Antibody side chains against an HPr domain-containing protein

The target, from an HPr domain-containing protein of Oscillospiraceae: MRKEDIPKGIITNMIKAYIRINDLNDIKTLHEAALSCKYDLVVQSVTKILNPKSLMGIFGLGTKKTVSLVAKYDDKRDFLEKFGDLIST

The starting antibody Fv: VH: QVQLVQSGAEVKKPGASVKVSCKAFGYTFTDQQIHWVRQAPGQGLEWVGWIYPRFDAANYAQKFQGRVTMTRDTSISTAYMELSRLRSDDTAVYYCARRDSRIRALDIWGQGTMVTVSS VL: DIQMTQSPSSVSASVGDRVTIACRASESVSSYVNWYQQRPGKAPQLLIYAASNLQSGVPSRFSGSGSGTDFTLTINSLQPEDFATYYCQQNFRSPETFGGGTKLEIK

Folding the sequences together gives this model.
Amino acid sequence: MRKEDIPKGIITNMIKAYIRINDLNDIKTLHEAALSCKYDLVVQSVTKILNPKSLMGIFGLGTKKTVSLVAKYDDKRDFLEKFGDLIST
Amino acid sequence: QVQLVQSGAEVKKPGASVKVSCKAFGYTFTDQQIHWVRQAPGQGLEWVGWIYPRFDAANYAQKFQGRVTMTRDTSISTAYMELSRLRSDDTAVYYCARRDSRIRALDIWGQGTMVTVSS
Amino acid sequence: DIQMTQSPSSVSASVGDRVTIACRASESVSSYVNWYQQRPGKAPQLLIYAASNLQSGVPSRFSGSGSGTDFTLTINSLQPEDFATYYCQQNFRSPETFGGGTKLEIK
């Protein structure tokens, strides 16, 4: 049971990484990895905020771009296991 | 072509440590996770953990937490697993295996390293 | 942790038979189950990934099916070289876990 609010401006239990989407195979990889996650995920582009667990949510992502992937989770090892292959060099 | 070559068999006494190496050939070592799986004589497969060489990040099964360390040397495309405070029930063949990122499965396995722990 | 239960633990069959091996997960793993073959004295080899996809170089007599909690590996027209132990593995959630294995003996 939660007893107090987290102070404004402190982001905990979140992971953010920049991922590169070059082709439709990368979109498939993103979607399939996202389906295996128990935690919430958001993909952010310049113009859109998308749910990678939803095929409709990733439909408008497009390719040949770098976007942000944000996980509401604090286990960086699981995140890297699932999404490390997409992280921008 | 693509293969993983492991170090040779080891015989250790209880309380010692062992470090097994796994050298990768034929692919970009930093692009794929290396998993470690062990098999006690006559028993099934048991997952020990993984290392992701690009990130120098590792994750271990809870029963090995505190006794296992996974490292790598990217200049020689080699992963290592070190297991400390050895017990007789650590006697097993230790395998390294590559997890292919596209299929998300252990598609290439090393030949295995027998570690025998006896007093 | 997600438990993977294989059945049977062993099976005897003749060359030419059709053999089915089952694997049950303690909770849904979607389609994230792989199958491995281990011949005596050898390292495991990947047969099937993501429940039903045949790995390159694996004979077409092998097939996999299932989703959720119930998965099967089928060998059609069993061959002498199929004498081995077979393992399922889930990679849906860490820690990855293997089934207990099914030893296939050729009569």

The site was built largely from two helical stretches of the target, one including Glu32, Leu35 and Ser36, the other running from Arg77 to Asp85. Loop residues such as Lys38, Ile87 and Ser88 bordered them. Antibody residues are marked HC for heavy chain or LC for light chain, and are numbered sequentially along each chain. Every structure here was computed, and every effect on binding came from a prediction model's rating of the interface rather than from measurement.

The first step was HC R104Q, which replaced a charged side chain in CDR-H3 with a neutral amide. HC Arg104 had only grazed the target's Ala33, Ser36, Glu81 and Lys82. Predicted affinity decreased, and the starting design remained the running best. The variant could not be placed reliably on the target. Losing a positive charge near an acidic patch may have mattered, but such faint contacts did not settle the cause.

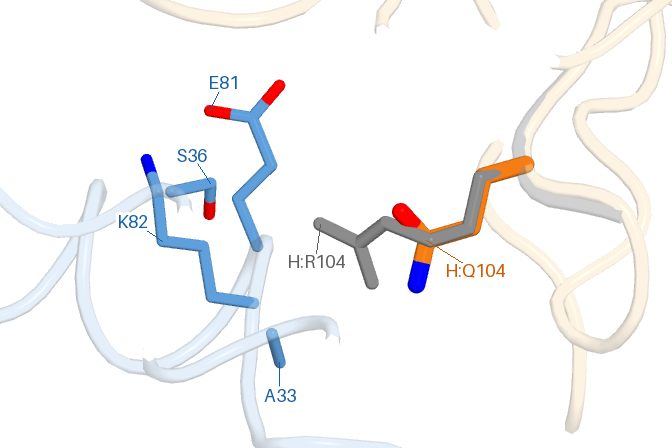
HC R104Q laid onto the earlier design's pose, with the old side chain in gray, the new one in orange and target Ala33, Ser36, Glu81 and Lys82 in blue. Here and below, any dashes link polar atoms that lie close in one sampled model; the description keeps to bonds found in a majority of the models.

In the same loop, HC R99G removed a side chain altogether. HC Arg99 had formed a salt bridge with target Asp85 and a hydrogen bond to the backbone of target Glu81. The variant was inferior by the score and was dropped. Its position on the target was uncertain, but glycine has no side chain to make either interaction, and it may also have loosened the loop.

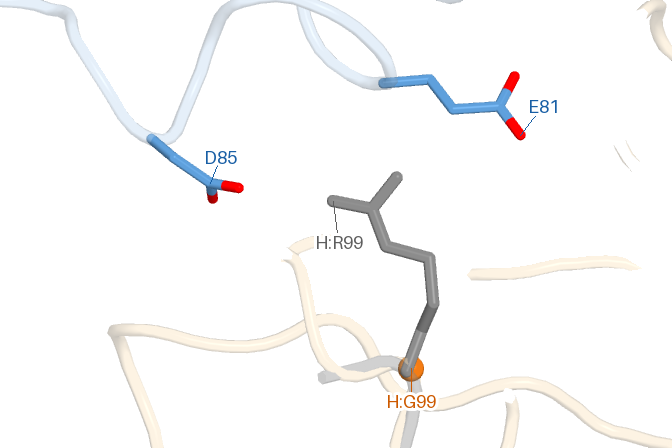
HC R99G laid onto the earlier design's pose, beside target Glu81 and Asp85.

HC N59Y put an aromatic ring in CDR-H2, where the asparagine had rested against target Arg77. Predicted affinity was about the same, so the asparagine stayed. The tyrosine also lay against Arg77. Elsewhere, HC Arg54 gained packing with target Ile87 and LC Ser94 a hydrogen bond to target Glu81, while LC Arg93 lost its packing with target Lys38. The ring apparently fitted without offering a net advantage.

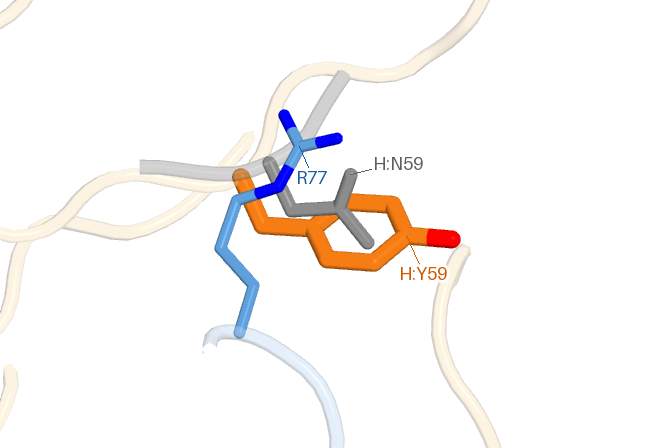
HC N59Y with target Arg77.

Next came LC E96W in CDR-L3. LC Glu96 had sat close to target Glu81, placing two negative charges side by side. Predicted affinity increased greatly, and this variant became the running best. The tryptophan made only glancing contact with Glu81 in this model, so relief of charge repulsion was a likely source of the gain. The large, neutral ring may also have suited the space, although this step could not separate the two effects.

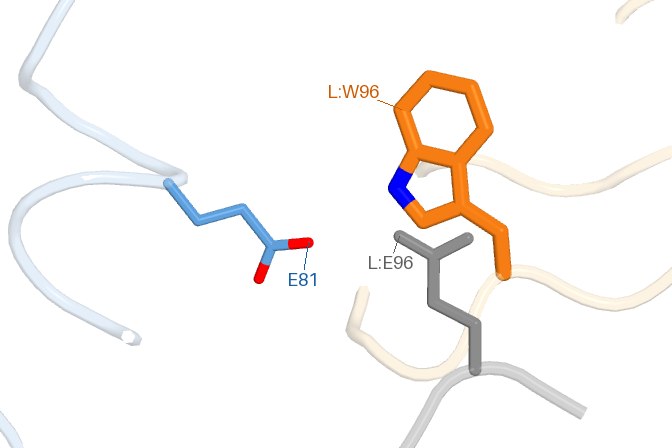
LC E96W with target Glu81.

With that tryptophan carried forward, HC R102K exchanged one positive residue for another in CDR-H3. HC Arg102 had just brushed target Asn25. Predicted affinity was essentially unchanged, and the arginine was retained. The lysine found no lasting partner, suggesting that this position contributed little in that design.

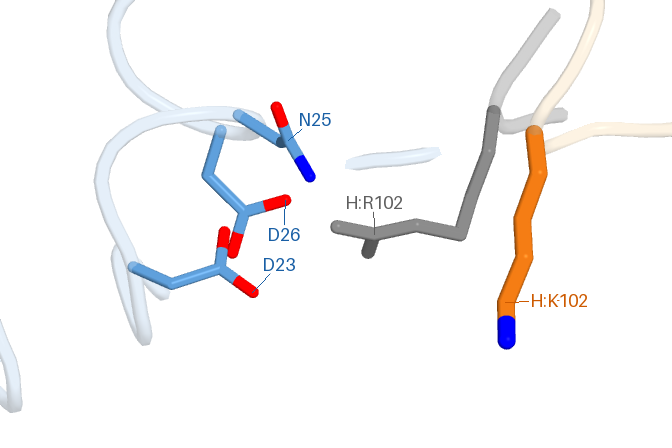
HC R102K near target Asp23, Asn25 and Asp26.

HC R99K made the same exchange at the CDR-H3 arginine that was paired with target Asp85. Predicted affinity was lower, and the change was set aside. The lysine still formed the salt bridge, so a positive charge alone seemed insufficient. Arginine's flat guanidinium group can donate hydrogen bonds over a wider span than lysine's amine, which may explain why neither lysine nor glycine could replace it.

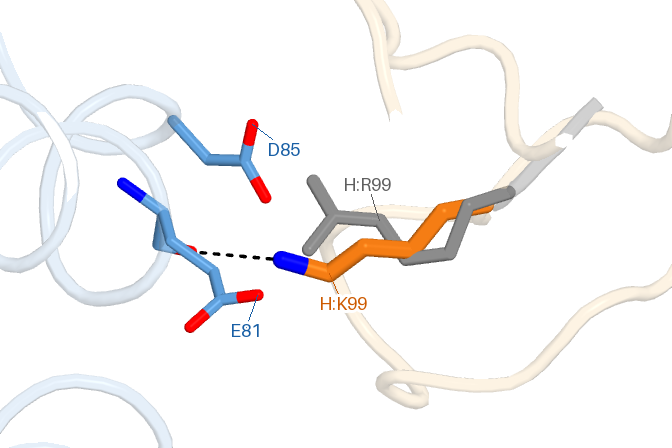
HC R99K with target Glu81 and Asp85.

In CDR-H2, HC R54G removed an arginine that had hydrogen-bonded to the backbone of target Ile87 and Ser88. This variant was inferior to the running best by the score. Glycine made no persistent contact with the target. The long arginine had probably tethered the target's terminal loop, where exposed backbone carbonyls can accept hydrogen bonds just as acidic side chains do.

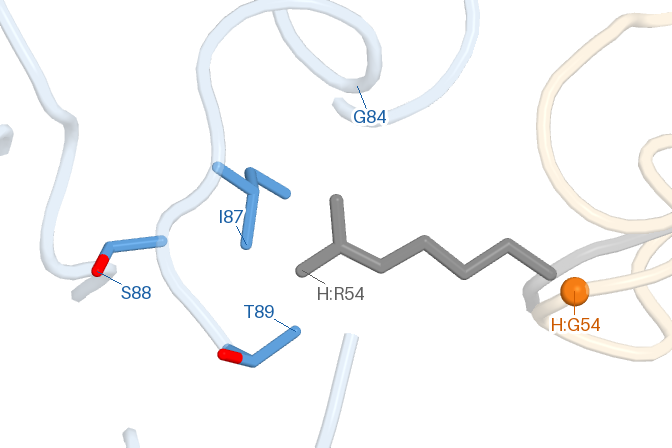
HC R54G with target Gly84, Ile87, Ser88 and Thr89.

HC N59E placed a negative charge where the CDR-H2 asparagine had leaned on target Arg77. Predicted affinity decreased, leaving the running best as it was. No salt bridge appeared: the glutamate held no stable target contact, and HC Trp50 lost a hydrogen bond to target Glu81. The acidic Glu81, about one helical turn from Arg77, may have made this area less welcoming to a carboxylate than the arginine alone suggested.

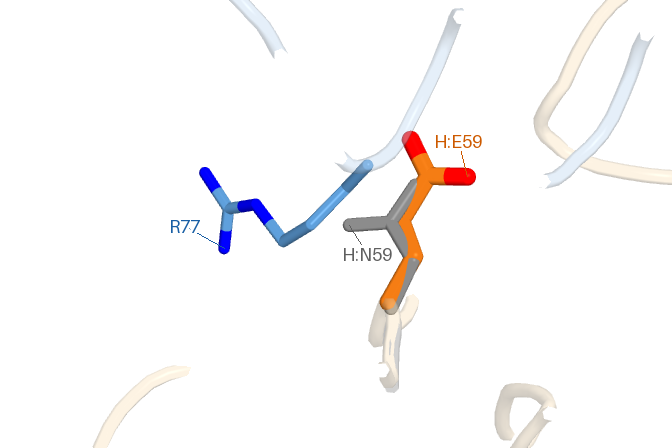
HC N59E with target Arg77.

LC S94L swapped a small polar residue in CDR-L3 for a larger hydrophobic one. The serine had been in only marginal contact with target Glu81. Predicted affinity was lower, so serine stayed. The leucine pressed against Glu81, but hydrogen bonds disappeared between HC Trp50 and target Glu81, HC Arg54 and the backbone of target Ser88, and LC Tyr32 and target Glu32. Nonpolar bulk beside a carboxylate plausibly disturbed the fit across the site.

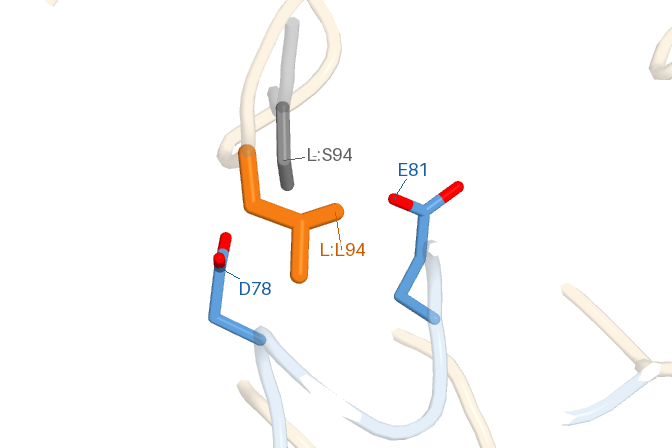
LC S94L near target Asp78 and Glu81.

The following step, HC Y52H, installed a smaller ring in CDR-H2. HC Tyr52 had covered target Gly84 and hydrogen-bonded to both the backbone and side chain of target Asp85. Predicted affinity decreased sharply, and the change was discarded. The model gave no dependable arrangement for the complex. Histidine probably lacked the reach to cover the glycine while also supplying the bonds available to tyrosine's hydroxyl.

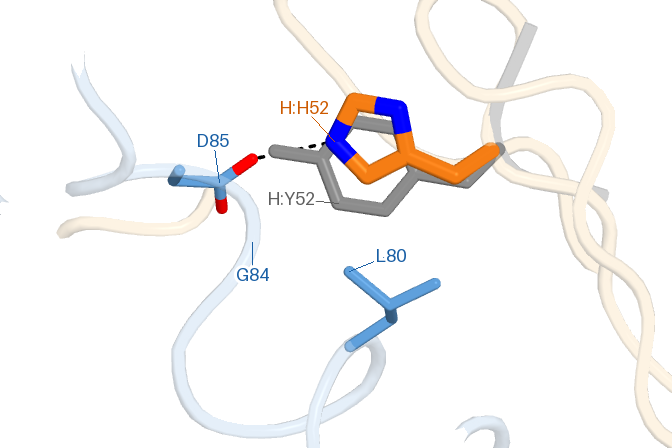
HC Y52H with target Leu80, Gly84 and Asp85.

LC R93Q neutralized an arginine in CDR-L3. LC Arg93 had hydrogen-bonded to the backbone of target Ser36 and lain against target Lys38, despite their shared positive charge. The two designs were about level by the score, and arginine stayed. Glutamine preserved both the bond and the packing, while the hydrogen bond from LC Tyr32 moved from the side chain of target Glu32 to its backbone. The like-charge pairing apparently cost little, perhaps because long, flexible side chains can hold their tips apart.

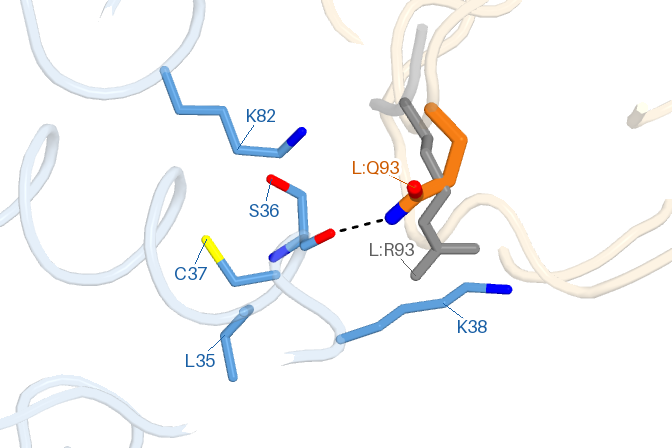
LC R93Q with target residues including Ser36 and Lys38.

HC F55K introduced a charge into CDR-H2, where the phenylalanine had nestled against target Leu80, Gly84 and Ile87. Predicted affinity was far lower, and the running best stood. No trustworthy pose emerged from which to read new contacts. The likely problem was that a nonpolar patch lost its aromatic cover and was offered an amine that is costly to take out of water.

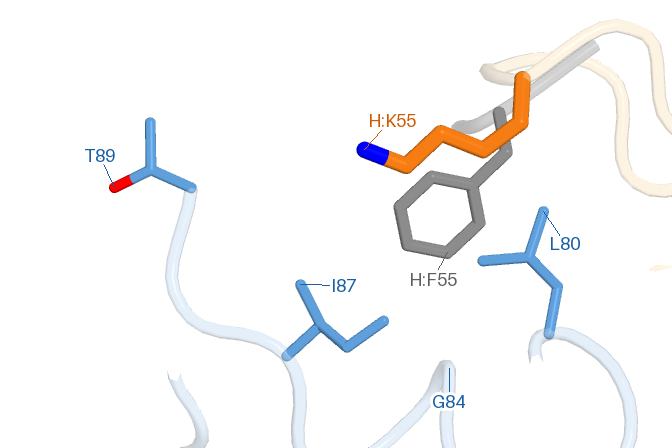
HC F55K with target Leu80, Gly84, Ile87 and Thr89.

LC R93E reversed the charge of the CDR-L3 arginine that touched target Lys38 and bonded to the backbone of target Ser36. The result was inferior by the score and was not kept. Glutamate formed a salt bridge with Lys38 but gave up the Ser36 bond and the packing. HC Arg104 and LC Ser94 gained hydrogen bonds to target Glu81, and LC Tyr32 again switched to the backbone of target Glu32. Taken with the glutamine result, this suggested that donating a bond to the backbone, which a carboxylate cannot do, mattered more than complementing the lysine's charge.

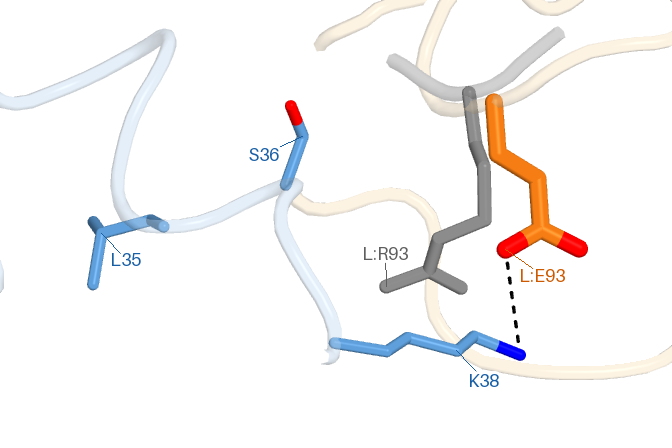
LC R93E with target Leu35, Ser36 and Lys38.

In CDR-L1, LC Y32S removed a ring while retaining a hydroxyl. The tyrosine had both packed against target Glu32 and hydrogen-bonded to it. Predicted affinity increased, and the change joined LC E96W in the running best. Serine still bonded to Glu32, and LC Ser30 now did too. In CDR-H3, HC Arg102 gained a salt bridge with target Asp26, and HC Arg104 settled against target Thr29. The smaller residue may have let the neighboring loops approach this helix more closely.

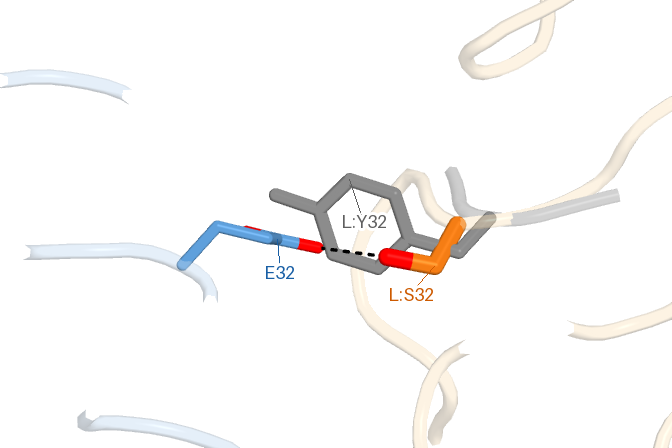
LC Y32S with target Glu32.

On that background, HC F55I offered a branched hydrophobic side chain in place of the CDR-H2 ring that spanned target Leu80, Gly84 and Ile87. It was far inferior by the score, so phenylalanine remained. Isoleucine reached only Leu80. The backbone of HC Ala58 gained a bond to target Arg77, but HC Trp50 lost its packing there, and HC Gln33 and HC Arg54 lost bonds to the backbone of target Glu81 and Ile87, respectively. Given that lysine had also fared badly, the patch seemed to need a broad, flat shape as well as nonpolar character.

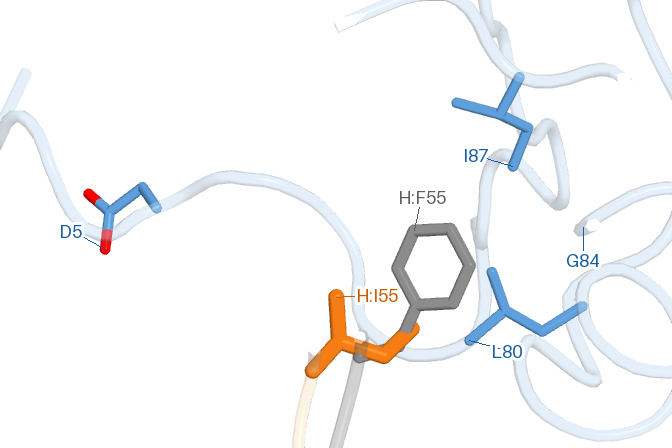
HC F55I with target Asp5, Leu80, Gly84 and Ile87.

LC F92L changed a CDR-L3 phenylalanine that had lain across target Glu32, Leu35 and Ser36, with its own backbone hydrogen-bonded to Ser36. There was a large decrease in predicted affinity, and the variant was dropped. Leucine kept only the packing with Ser36. HC Arg54, HC Arg102 and HC Arg104 also lost their respective contacts with target Ser88, Asp26 and Thr29. The ring had probably helped seat the whole Fv, which would account for losses so far away.

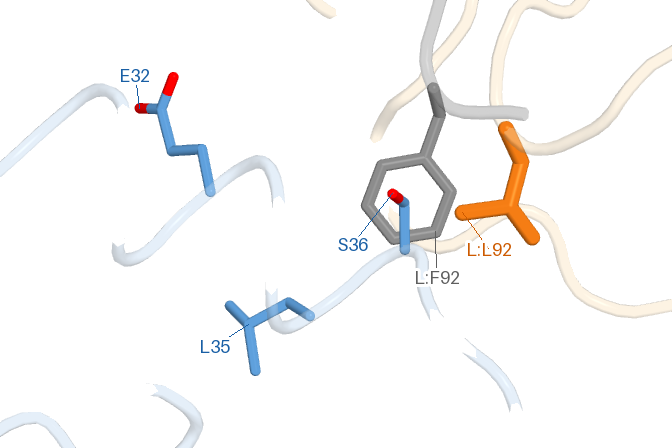
LC F92L with target Glu32, Leu35 and Ser36.

LC W96R set a positive charge opposite target Glu81, to which the CDR-L3 tryptophan was hydrogen-bonded in the running best. Predicted affinity was much lower, and tryptophan stayed. The complex could not be modelled with confidence, so there was no evidence of a salt bridge. With both glutamate and arginine scoring far below tryptophan, the position appeared to prefer a neutral ring to either charge.

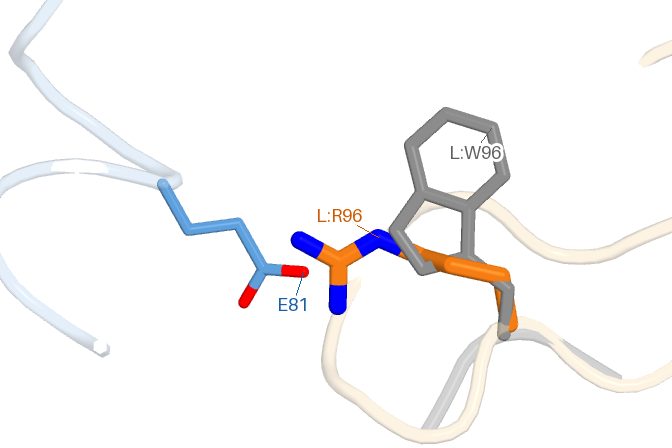
LC W96R laid onto the earlier design's pose, beside target Glu81.

HC N59W brought a bulky indole into CDR-H2, replacing an asparagine that by then hydrogen-bonded to target Arg77. Predicted affinity decreased, and the change was not adopted. The tryptophan lay against target Arg77 and Asp78, HC Tyr52 gained contact with target Leu80, and LC Ser94 bonded to target Glu81. However, HC Trp50 lost its own bond to Glu81, as it had with HC N59E. Tyrosine had been tolerated in an earlier background, so the likely cost lay in the lost hydrogen bonds rather than in having a ring here.

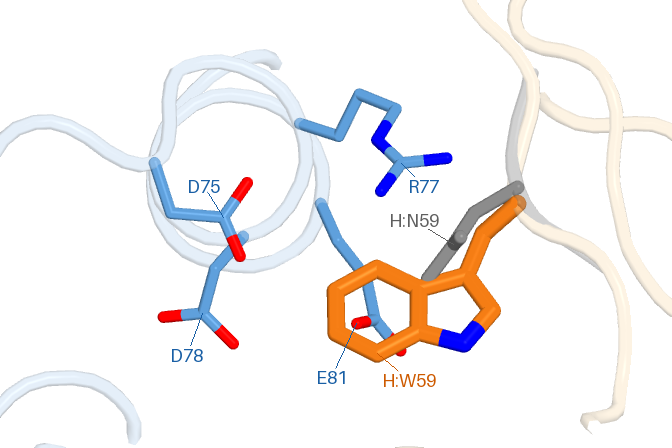
HC N59W with target Asp75, Arg77, Asp78 and Glu81.

The best design overall carried LC E96W + LC Y32S. Its predicted affinity was far higher than that of the start, and its interface was modelled with confidence.

The final sequences: VH: QVQLVQSGAEVKKPGASVKVSCKAFGYTFTDQQIHWVRQAPGQGLEWVGWIYPRFDAANYAQKFQGRVTMTRDTSISTAYMELSRLRSDDTAVYYCARRDSRIRALDIWGQGTMVTVSS VL: DIQMTQSPSSVSASVGDRVTIACRASESVSSSVNWYQQRPGKAPQLLIYAASNLQSGVPSRFSGSGSGTDFTLTINSLQPEDFATYYCQQNFRSPWTFGGGTKLEIK

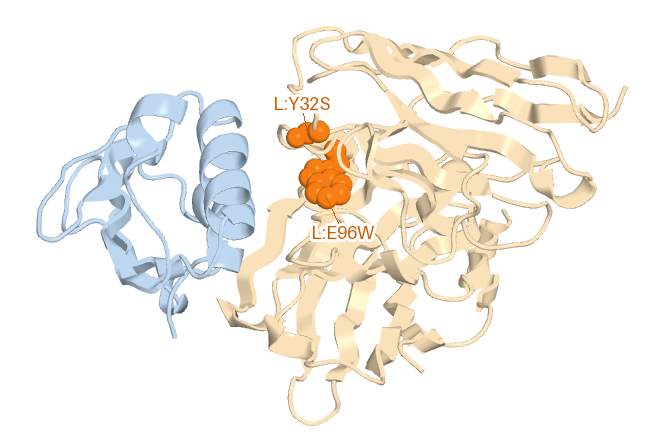
The whole final complex, with the target in pale blue, the antibody in pale orange and the side chains from LC E96W + LC Y32S as orange spheres.

Against this target, the predictions favored aromatic anchors on both helices: HC Phe55 over target Leu80, Gly84 and Ile87, HC Tyr52 at target Gly84 and Asp85, LC Trp96 beside target Glu81, and LC Phe92 across target Glu32, Leu35 and Ser36. HC Trp50 also contacted target Arg77 and Glu81, though it was never varied. Around these rings, they favored arginine at HC 99 and HC 104, both paired with target Asp85 in the final model, and at HC 54 to reach the backbone of the target's terminal loop. LC 32 did better with a small hydroxyl facing target Glu32, and LC 93 with a hydrogen-bond donor for the backbone of target Ser36. Nothing tried improved on LC Ser94 or HC Asn59.

The predictions argued against smaller or charged substitutes for the anchor rings, even hydrophobic ones such as leucine and isoleucine, and against leucine at LC 94 or tryptophan at HC 59. They also argued against adding a charge merely because the opposite charge lay nearby, which lowered predicted affinity at HC 59, LC 93 and LC 96.